The target is a putative orfan protein from Tupanvirus, or possibly one domain of it.

Target sequence: MEKFPEDFTAEALRNKLDGSTDKCLSKYREKIYNGFKCATTNYFEIHIDKDYSDYINHLMNRELRQVGLQGQINVRIEEYIVGGENDPEFQEFTERYLIIKPLKID

Starting minibinder sequence: MRRSEREYEREYRELLDYLERALRSGRGLSPEQREAAELAYELLTENPDEPIIAAAVAYTMGLAA

Co-folded model of the target and the binder:
């Protein structure tokens, strides 16, 4: 028989998810703001980790739309050489970026 | 935070299996706990690639530190 804590409620679950989500949004809101301050255009990108998911991007875009911007996740496969010059090896890894750009107005 | 993809998939499956068993049996669940379990199940099945959601579910279920 499966057991749950006494305080296992829909409200507790929503509150935990909201809290974790708010922390993630605050982290990336700061990174976006810093990127915006350094950009010469309204077209820039920031590095994101796996915690910036489609779910987080959906929520962030609600905020970005209010200031005429949108964010698009862009995943790139990059290679770099590990090992020495006499014994090179290649390693592939993914890098994740958020492209910030003006919202298209029609 | 950082977990292997295989480790995440195992933990995700374990959460789903736990919830499915609880909801199928129905015994020992208060109405409030059943509502929570149904919400948790919906969140997981609609968002299978969202570790932040799985972590919140596991934490609230008392299965994660």
């Amino acid at each position: 028989m499966e057991k749950f804590p006494e305080d296992f409620t829909a409200e507790a679950l929503r509150n935990k998810l909201d809290g974790s989500t708010d922390k993630c949004l605050s982290k990336y809101r700061e990174k976006i703001y810093n990127g915006f301050k350094c950009a010469t255009t309204n077209y820039f990108e920031i590095h994101i980790d796996k915690d910036y998911s489609d779910y987080i991007n959906h929520l962030m875009n609600r905020e970005l739309r209010q200031v005429g911007l949108q964010g698009q996740i862009n995943v790139r496969i990059e290679e770099y050489i590990v090992g020495g010059e006499n014994d090179p090896e290649f390693q592939e890894f993914t890098e994740r970026y958020l492209i910030i750009k003006p919202l298209k107005i029609d | 935070m950082r977990r292997s993809e295989r480790e995440y998939e195992r933990e995700y499956r374990e959460l789903l299996d736990y919830l499915e068993r609880a909801l199928r049996s129905g015994r020992g669940l208060s109405p409030e706990q059943r509502e929570a379990a149904e919400l948790a199940y919906e969140l997981l099945t609609e968002n299978p690639d969202e570790p932040i959601i799985a972590a919140a579910v596991a934490y609230t279920m008392g299965l994660a530190a």

All structures here are models, and every effect on binding is an estimate drawn from them that no experiment has tested.

The first variant changes Ala55 to Asp in the binder's helix 3, and is a better predicted binder than the starting design. Neither side chain makes steady contact with the target. Nearby, binder Ile52 gains packing against target Thr21, so the effect may be indirect, but the contacts do not establish a cause. Asp55 is kept, and this variant becomes the reference, the best design so far, on which new mutations are made and judged.

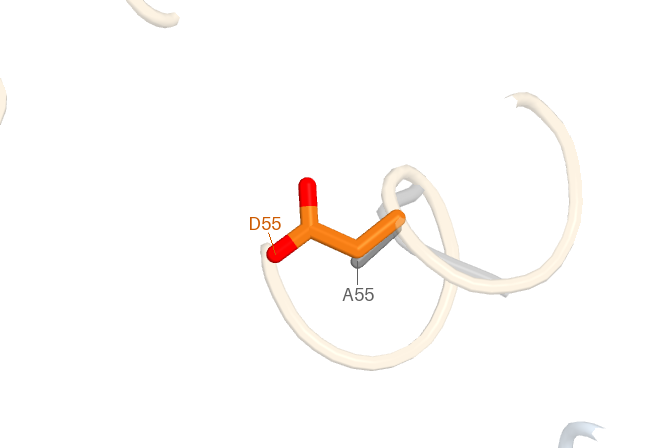
Ala55 to Asp, with the old side chain gray and the new one orange; target residues, blue in these close-ups, are too distant to be drawn here. Throughout, dashed lines are the polar contacts of just the one model drawn; a bond that most other predictions lack is treated as absent in the text.

With Leu19 to Tyr in helix 1, predicted affinity falls sharply. The leucine packs against target Phe4, whereas the tyrosine lies against Phe8. Binder Tyr18 and Arg21 lose their packing on target Glu2, and Tyr18 loses its hydrogen bond to the target's Lys3 backbone. The larger ring probably displaces the target's N-terminal loop, and new contacts from helix 2 do not compensate. Leu19 stays.

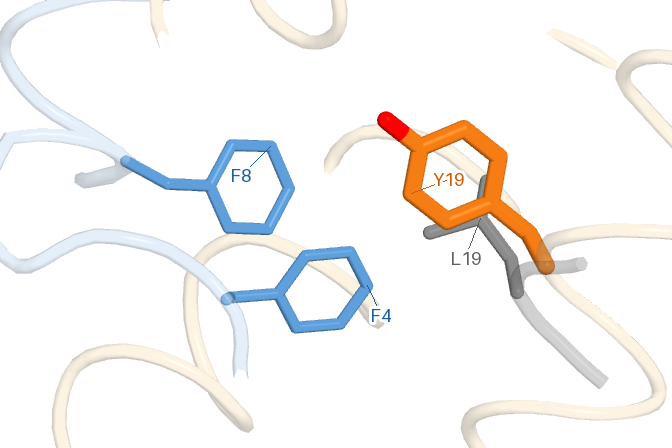
Leu19 to Tyr, shown with target Phe4 and Phe8.

Thr60 to Tyr, in helix 3, gives a much poorer predicted binder. The tyrosine keeps the threonine's contacts with target Phe8, Ala12 and Leu13, adds Lys16, and hydrogen-bonds to the Ala12 backbone. Helix 1, however, again gives up its packing on target Glu2 and its bond to Lys3, with binder Tyr18 turning to target Met1. A rigid ring here seems to gain local contacts at the expense of the wider fit, and it is not kept.

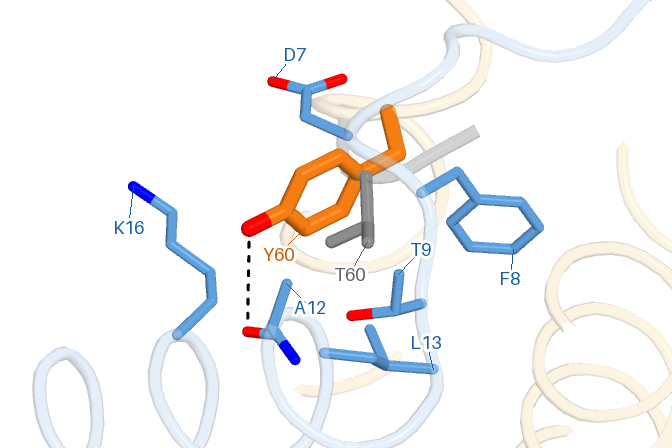
Thr60 to Tyr, among target Asp7, Phe8, Thr9, Ala12, Leu13 and Lys16.

Pairing Ala36 to Gly in helix 2 with Tyr59 to Arg in helix 3 is computed to be strongly unfavorable. The alanine's methyl group sits against target Phe8 and Thr9, which glycine only grazes. Arg59 preserves the packing on target Lys16 and adds a hydrogen bond to Ser20, while binder Arg21 loses its salt bridge to target Glu2. Glycine tends to destabilize helices, and arginine puts a positive charge beside a lysine, so either could be responsible. Both are dropped.

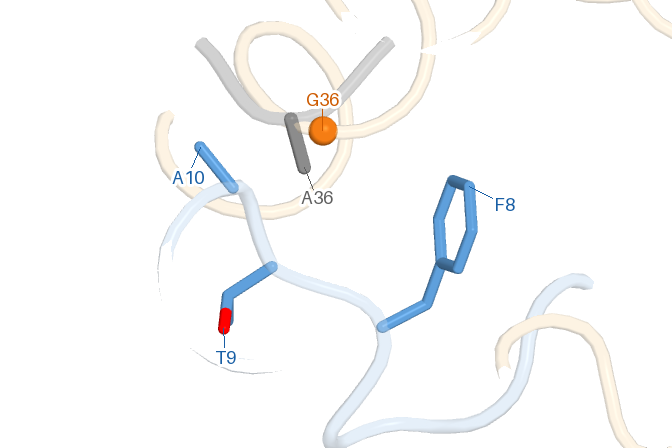
Ala36 to Gly, with target Phe8, Thr9 and Ala10.

The next variant combines Ala22 to Tyr in helix 1 with Gly62 to Met in the C-terminal loop, and predicted binding is far weaker. The complex cannot be modeled with confidence, so the new contacts are unknown. In the reference, Ala22 fits against target Glu2 and Phe4, and Gly62 just brushes Pro5. Either enlargement might crowd the target's N-terminal loop. The reference stands.

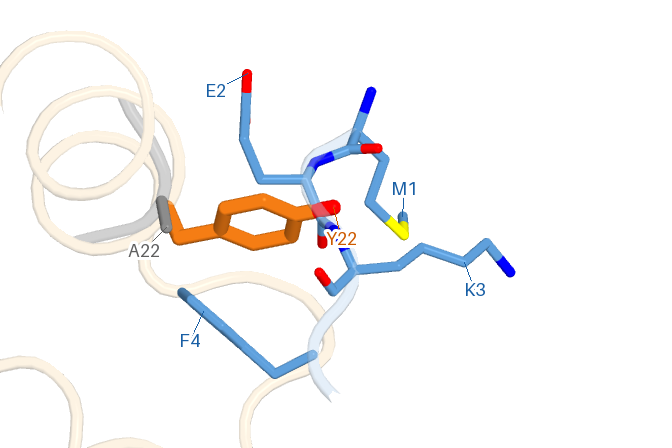
Ala22 to Tyr, with the variant laid onto the earlier design's pose beside target Met1, Glu2, Lys3 and Phe4.

Ala56 to Tyr and Met61 to Tyr, both in helix 3, together lower predicted affinity steeply. Again no reliable binding arrangement emerges. In the reference, Ala56 rests on target Leu17, and the flexible Met61 lies against Phe4 and Phe8. These nonpolar sites may lack room for a stiff ring with a hydroxyl group, though the pair does not show which matters more. Neither tyrosine is retained.

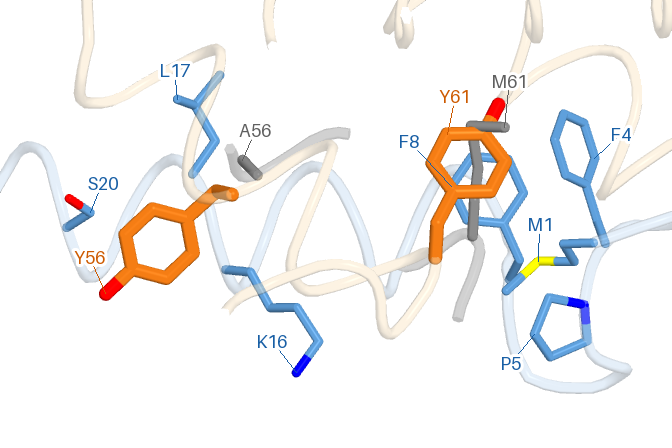
Ala56 to Tyr and Met61 to Tyr, with target Met1, Phe4, Pro5, Phe8, Lys16, Leu17 and Ser20.

Changing Glu50 to Gln, in the loop before helix 3, makes a poorer predicted binder. Both side chains hydrogen-bond to target Ser53 and the Tyr55 backbone, and both pack on Tyr55. The main chemical difference is the loss of a negative charge, but the unchanged contacts leave the result unexplained. The mutation is discarded.

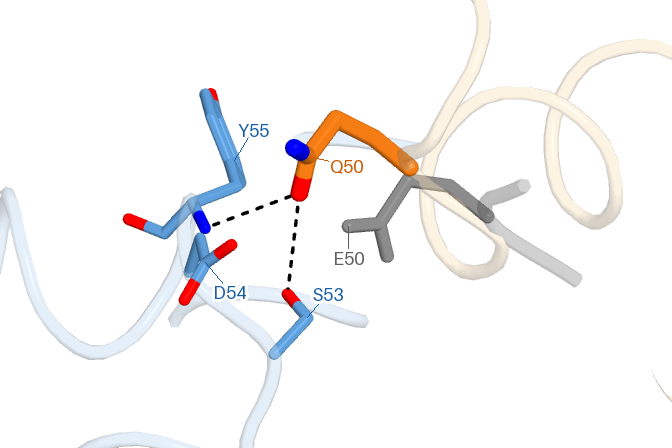
Glu50 to Gln, next to target Ser53, Asp54 and Tyr55.

With Ile52 to Thr and Tyr59 to Gln, both in helix 3, predicted binding is much weaker. Isoleucine touches target Ser20 and Thr21, but the smaller threonine reaches only Ser20, and binder Glu50 loses its bond to the target's Tyr55 backbone. Gln59 still packs on target Lys16. Reduced nonpolar bulk at position 52 is a plausible cause, although it is not tested alone. The reference is unchanged.

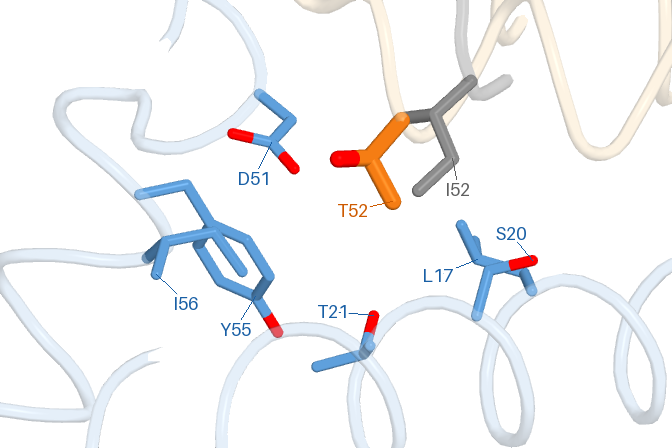
Ile52 to Thr, with target Leu17, Ser20, Thr21, Asp51, Tyr55 and Ile56.

Tyr18 to Phe in helix 1, made with Leu39 to Val in helix 2, is computed to be highly unfavorable. Phenylalanine keeps the packing on target Glu2 and Phe4 but has no hydroxyl to bond to the Lys3 backbone. Leu39 spans target Ala10, Leu13 and Arg14, whereas the shorter valine hardly reaches Ala10 and Leu13 and misses Arg14. A polar bond and a hydrophobic patch are lost at once, so this variant cannot separate their costs. Both mutations are set aside.

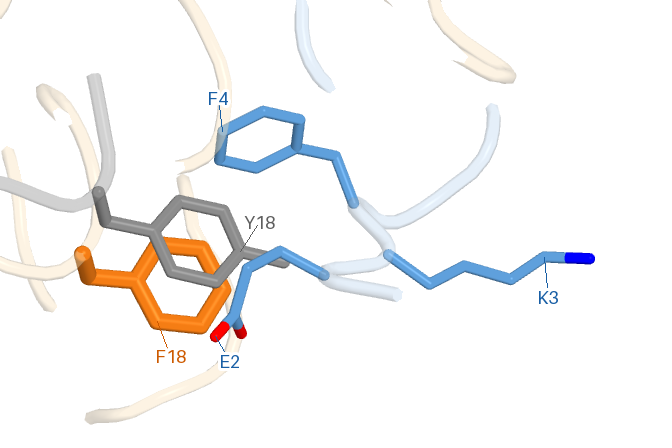
Tyr18 to Phe, beside target Glu2, Lys3 and Phe4.

When Gln33 to Pro in helix 2 accompanies Ile52 to Glu in helix 3, predicted affinity falls a long way. Gln33 hydrogen-bonds to the backbone of target Phe4 and Pro5 and packs on Phe8. Proline cannot donate such bonds and only skims the two phenylalanines. Glu52 has no steady target contact, and binder Glu50 lets go of target Ser53 and Tyr55. New contacts with target Leu59 and Arg62 suggest that the binder has shifted. Neither mutation goes forward.

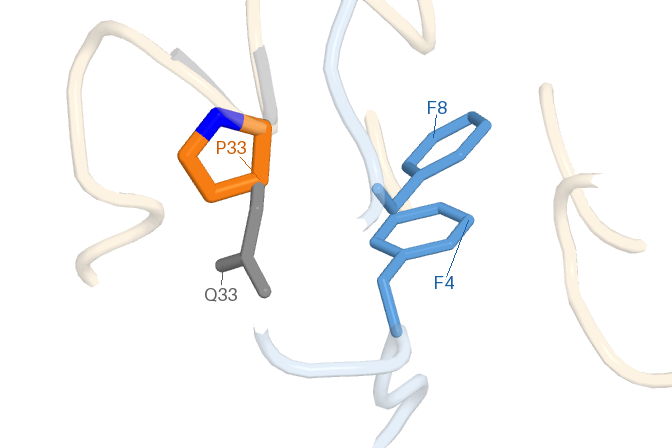
Gln33 to Pro, with the old binder laid onto the new pose beside target Phe4 and Phe8.

A variant with Ala37 to Arg in helix 2 and Gly62 to Met in the C-terminal loop is a far poorer predicted binder. Its placement on the target is too uncertain to read contacts from. Ala37 lies at the edge of target Phe4 and Phe8, an unpromising setting for a long, charged side chain. Met62 has now appeared twice with this result, which casts suspicion on it without isolating it. The pair is dropped.

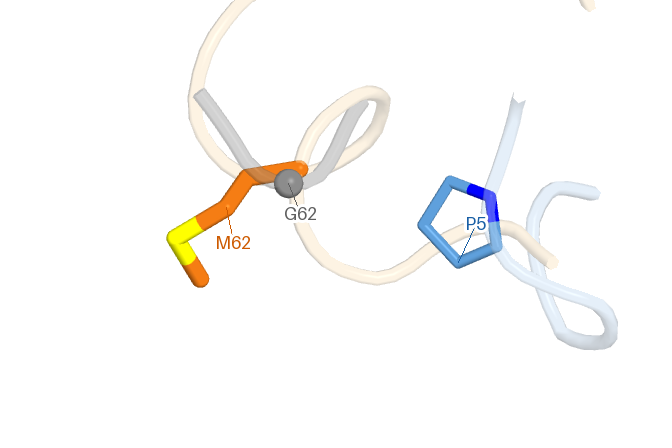
Gly62 to Met, with the variant laid onto the earlier design's pose near target Pro5.

Glu50 to Ser in the loop before helix 3 is paired with Thr60 to Gln in that helix, and predicted binding is stronger. Serine gives up the glutamate's hydrogen bonds and makes only glancing contact with target Ser53 and Tyr55. Around it, binder Asn47 now packs on target Tyr55, and binder Pro51 on target Lys50 and Asp51, although a few contacts elsewhere are lost. Gln60 keeps target Phe8, Ala12 and Leu13 and extends to Lys16, as tyrosine did, but without stripping helix 1 of its contacts. The shorter residue may let the loop settle closer, and the flexible glutamine may fit where a ring could not. Neither can be credited alone, and both enter the new reference.

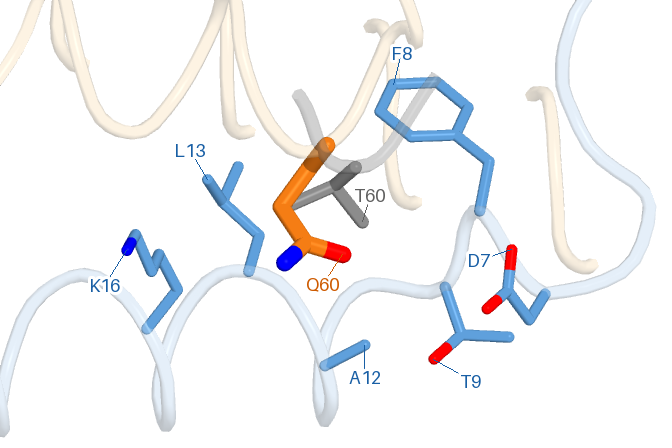
Thr60 to Gln, with target Asp7, Phe8, Thr9, Ala12, Leu13 and Lys16.

Tyr18 to His, in helix 1, leaves predicted affinity about the same. Histidine still packs on target Glu2 but loses Phe4 and the bond to the Lys3 backbone. That bond therefore looks dispensable, which suggests that Leu39 to Val was the costlier half of the earlier pair. With no clear gain, Tyr18 remains.

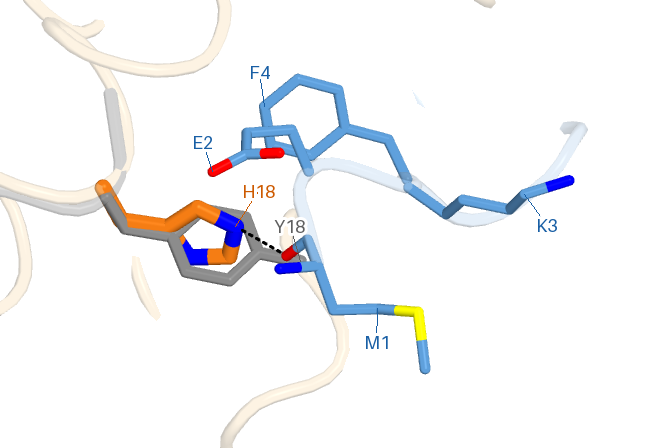
Tyr18 to His, with target Met1, Glu2, Lys3 and Phe4.

Gln33 to His, in helix 2, is computed to be roughly neutral. Histidine keeps the hydrogen bond to the target's Pro5 backbone and trades the one to Phe4 for packing against Phe4 and Phe8. A ring that can also donate a hydrogen bond appears to be an even exchange for the amide. The reference keeps Gln33.

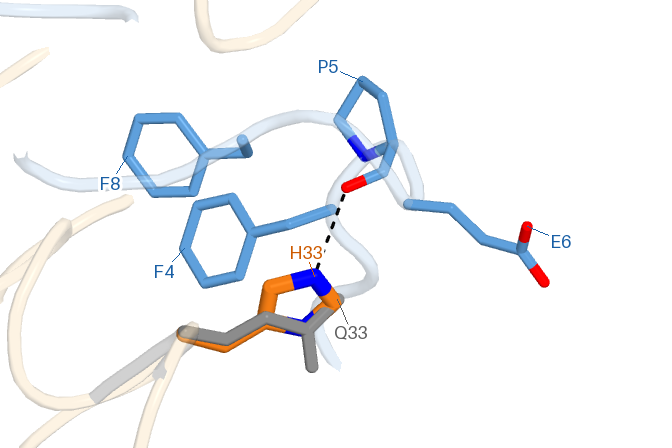
Gln33 to His, near target Phe4, Pro5, Glu6 and Phe8.

After Tyr59 to Leu in helix 3, predicted binding is essentially unchanged. Both residues pack on target Lys16, presumably along the nonpolar part of its side chain, so neither the ring nor the hydroxyl seems necessary. Tyr59 is left in place.

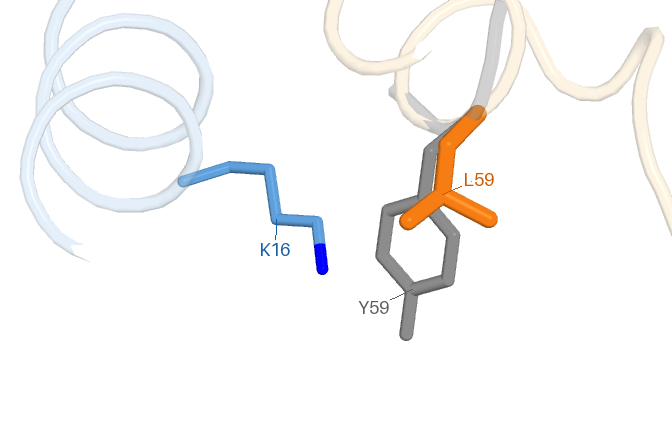
Tyr59 to Leu, beside target Lys16.

Glu32 to Leu, in helix 2, gives a comparable predicted binder. The glutamate lies just at the fringe of target Phe8 and Thr9, while leucine packs on Thr9. The added contact is probably too peripheral to matter, and the mutation is not adopted.

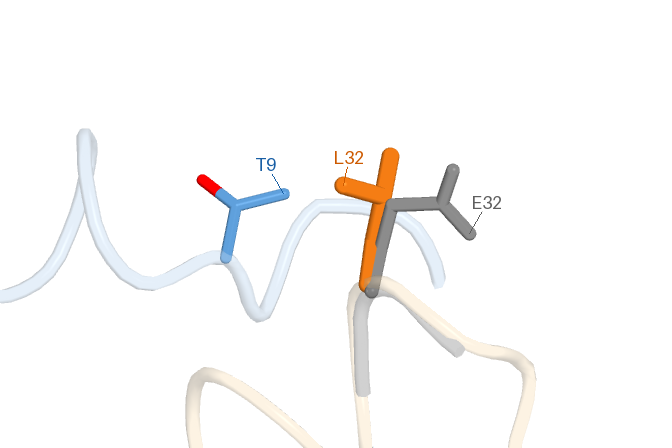
Glu32 to Leu, beside target Thr9.

With Ala37 to Met in helix 2 and Gln60 to Leu in helix 3, predicted affinity falls. Methionine packs on target Phe4 and Phe8, which alanine scarcely reaches, and Leu60 keeps Phe8, Ala12 and Leu13 but loses Lys16. In helix 1, Leu19 loses target Phe4, and Tyr18 loses target Glu2 and the Lys3 bond. Methionine may be competing with helix 1 for Phe4, though the change at position 60 could also contribute. Both are discarded.

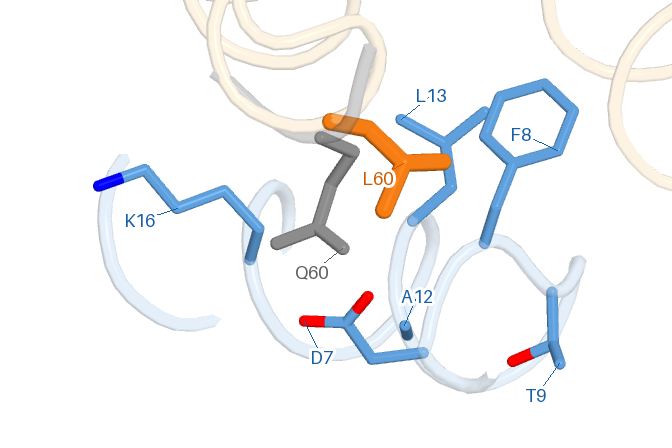
Gln60 to Leu, with target Asp7, Phe8, Thr9, Ala12, Leu13 and Lys16.

Leu43 to Tyr in helix 2, together with Met61 to Tyr in helix 3, makes predicted binding far weaker. No dependable model of the complex results. In the reference, Leu43 meets target Leu13 and Leu17, and Met61 meets Phe4 and Phe8. Tyrosine may overfill either hydrophobic site, and Tyr61 is shared with an earlier variant that fared the same way. The reference stays as it is.

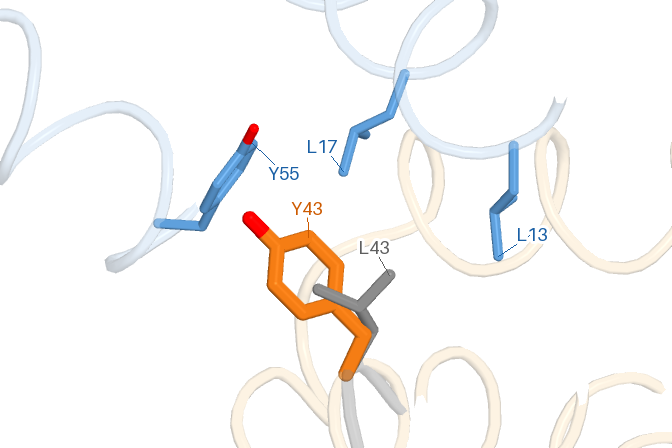
Leu43 to Tyr, with the variant laid onto the earlier design's pose near target Leu13, Leu17 and Tyr55.

Combining Gln33 to Leu in helix 2 with Ala56 to Asn in helix 3 is computed to be unfavorable. Leu33 packs on target Phe4 and Phe8 but, unlike glutamine or histidine, offers no side-chain bond to the target backbone. Asn56 keeps target Leu17, adds Lys16 and hydrogen-bonds to Ser20, while binder Ile52 loses Ser20 and Gln60 loses Lys16. The cost could come from the missing donor or from asparagine crowding its neighbors. Neither is kept.

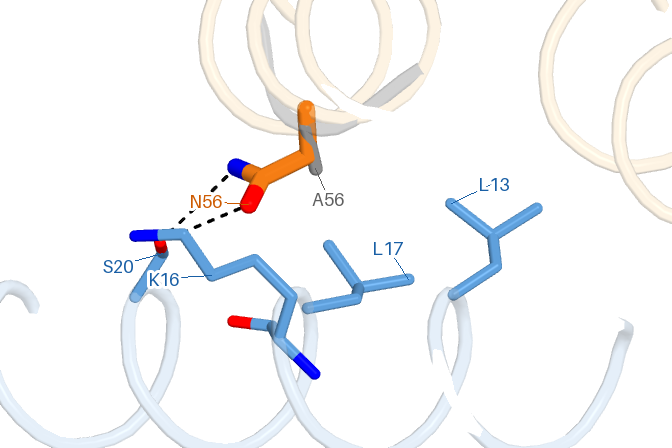
Ala56 to Asn, with target Leu13, Lys16, Leu17 and Ser20.

The best design overall carries Glu50 to Ser, Ala55 to Asp and Thr60 to Gln. It is a far better predicted binder than the starting design, and its interface is modeled with confidence.

Final sequence: MRRSEREYEREYRELLDYLERALRSGRGLSPEQREAAELAYELLTENPDSPIIADAVAYQMGLAA

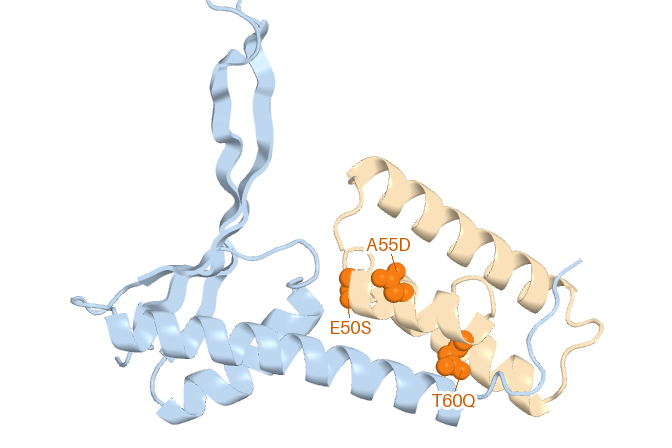
The whole final complex, with the target pale blue, the binder pale orange and the side chains that differ from the start as orange spheres.

The predictions favor a binder that covers the target's Phe4, Phe8, Leu13 and Leu17 with closely fitted nonpolar side chains. Binder Leu19, Leu29 and Met61 gather around the phenylalanines, while Leu39, Leu43 and Ile53 cover the leucines and Ile52 packs beside them on target Ser20, Cys24, Asp51 and Ile56. Small residues appear to suit binder positions 22, 36, 37, 56 and 62, although the evidence comes from paired mutations.

Among polar features, the models favor a hydrogen-bond donor, Gln or His, at binder position 33, facing the backbone of the target's N-terminal loop. They also favor Asp55 and the combination of Ser50 with Gln60, and the best design retains the salt bridge from binder Arg21 to target Glu2. Binder positions 18, 32 and 59 tolerate at least some substitution.

The predictions argue against tyrosine at binder positions 19 and 60 and, less directly, against added bulk at 61 or 62 and smaller or more polar residues at 39 and 52. Extra contacts alone do not raise predicted affinity here, and several variants that add them fare worse while loosening helix 1's hold on the target's N-terminal loop.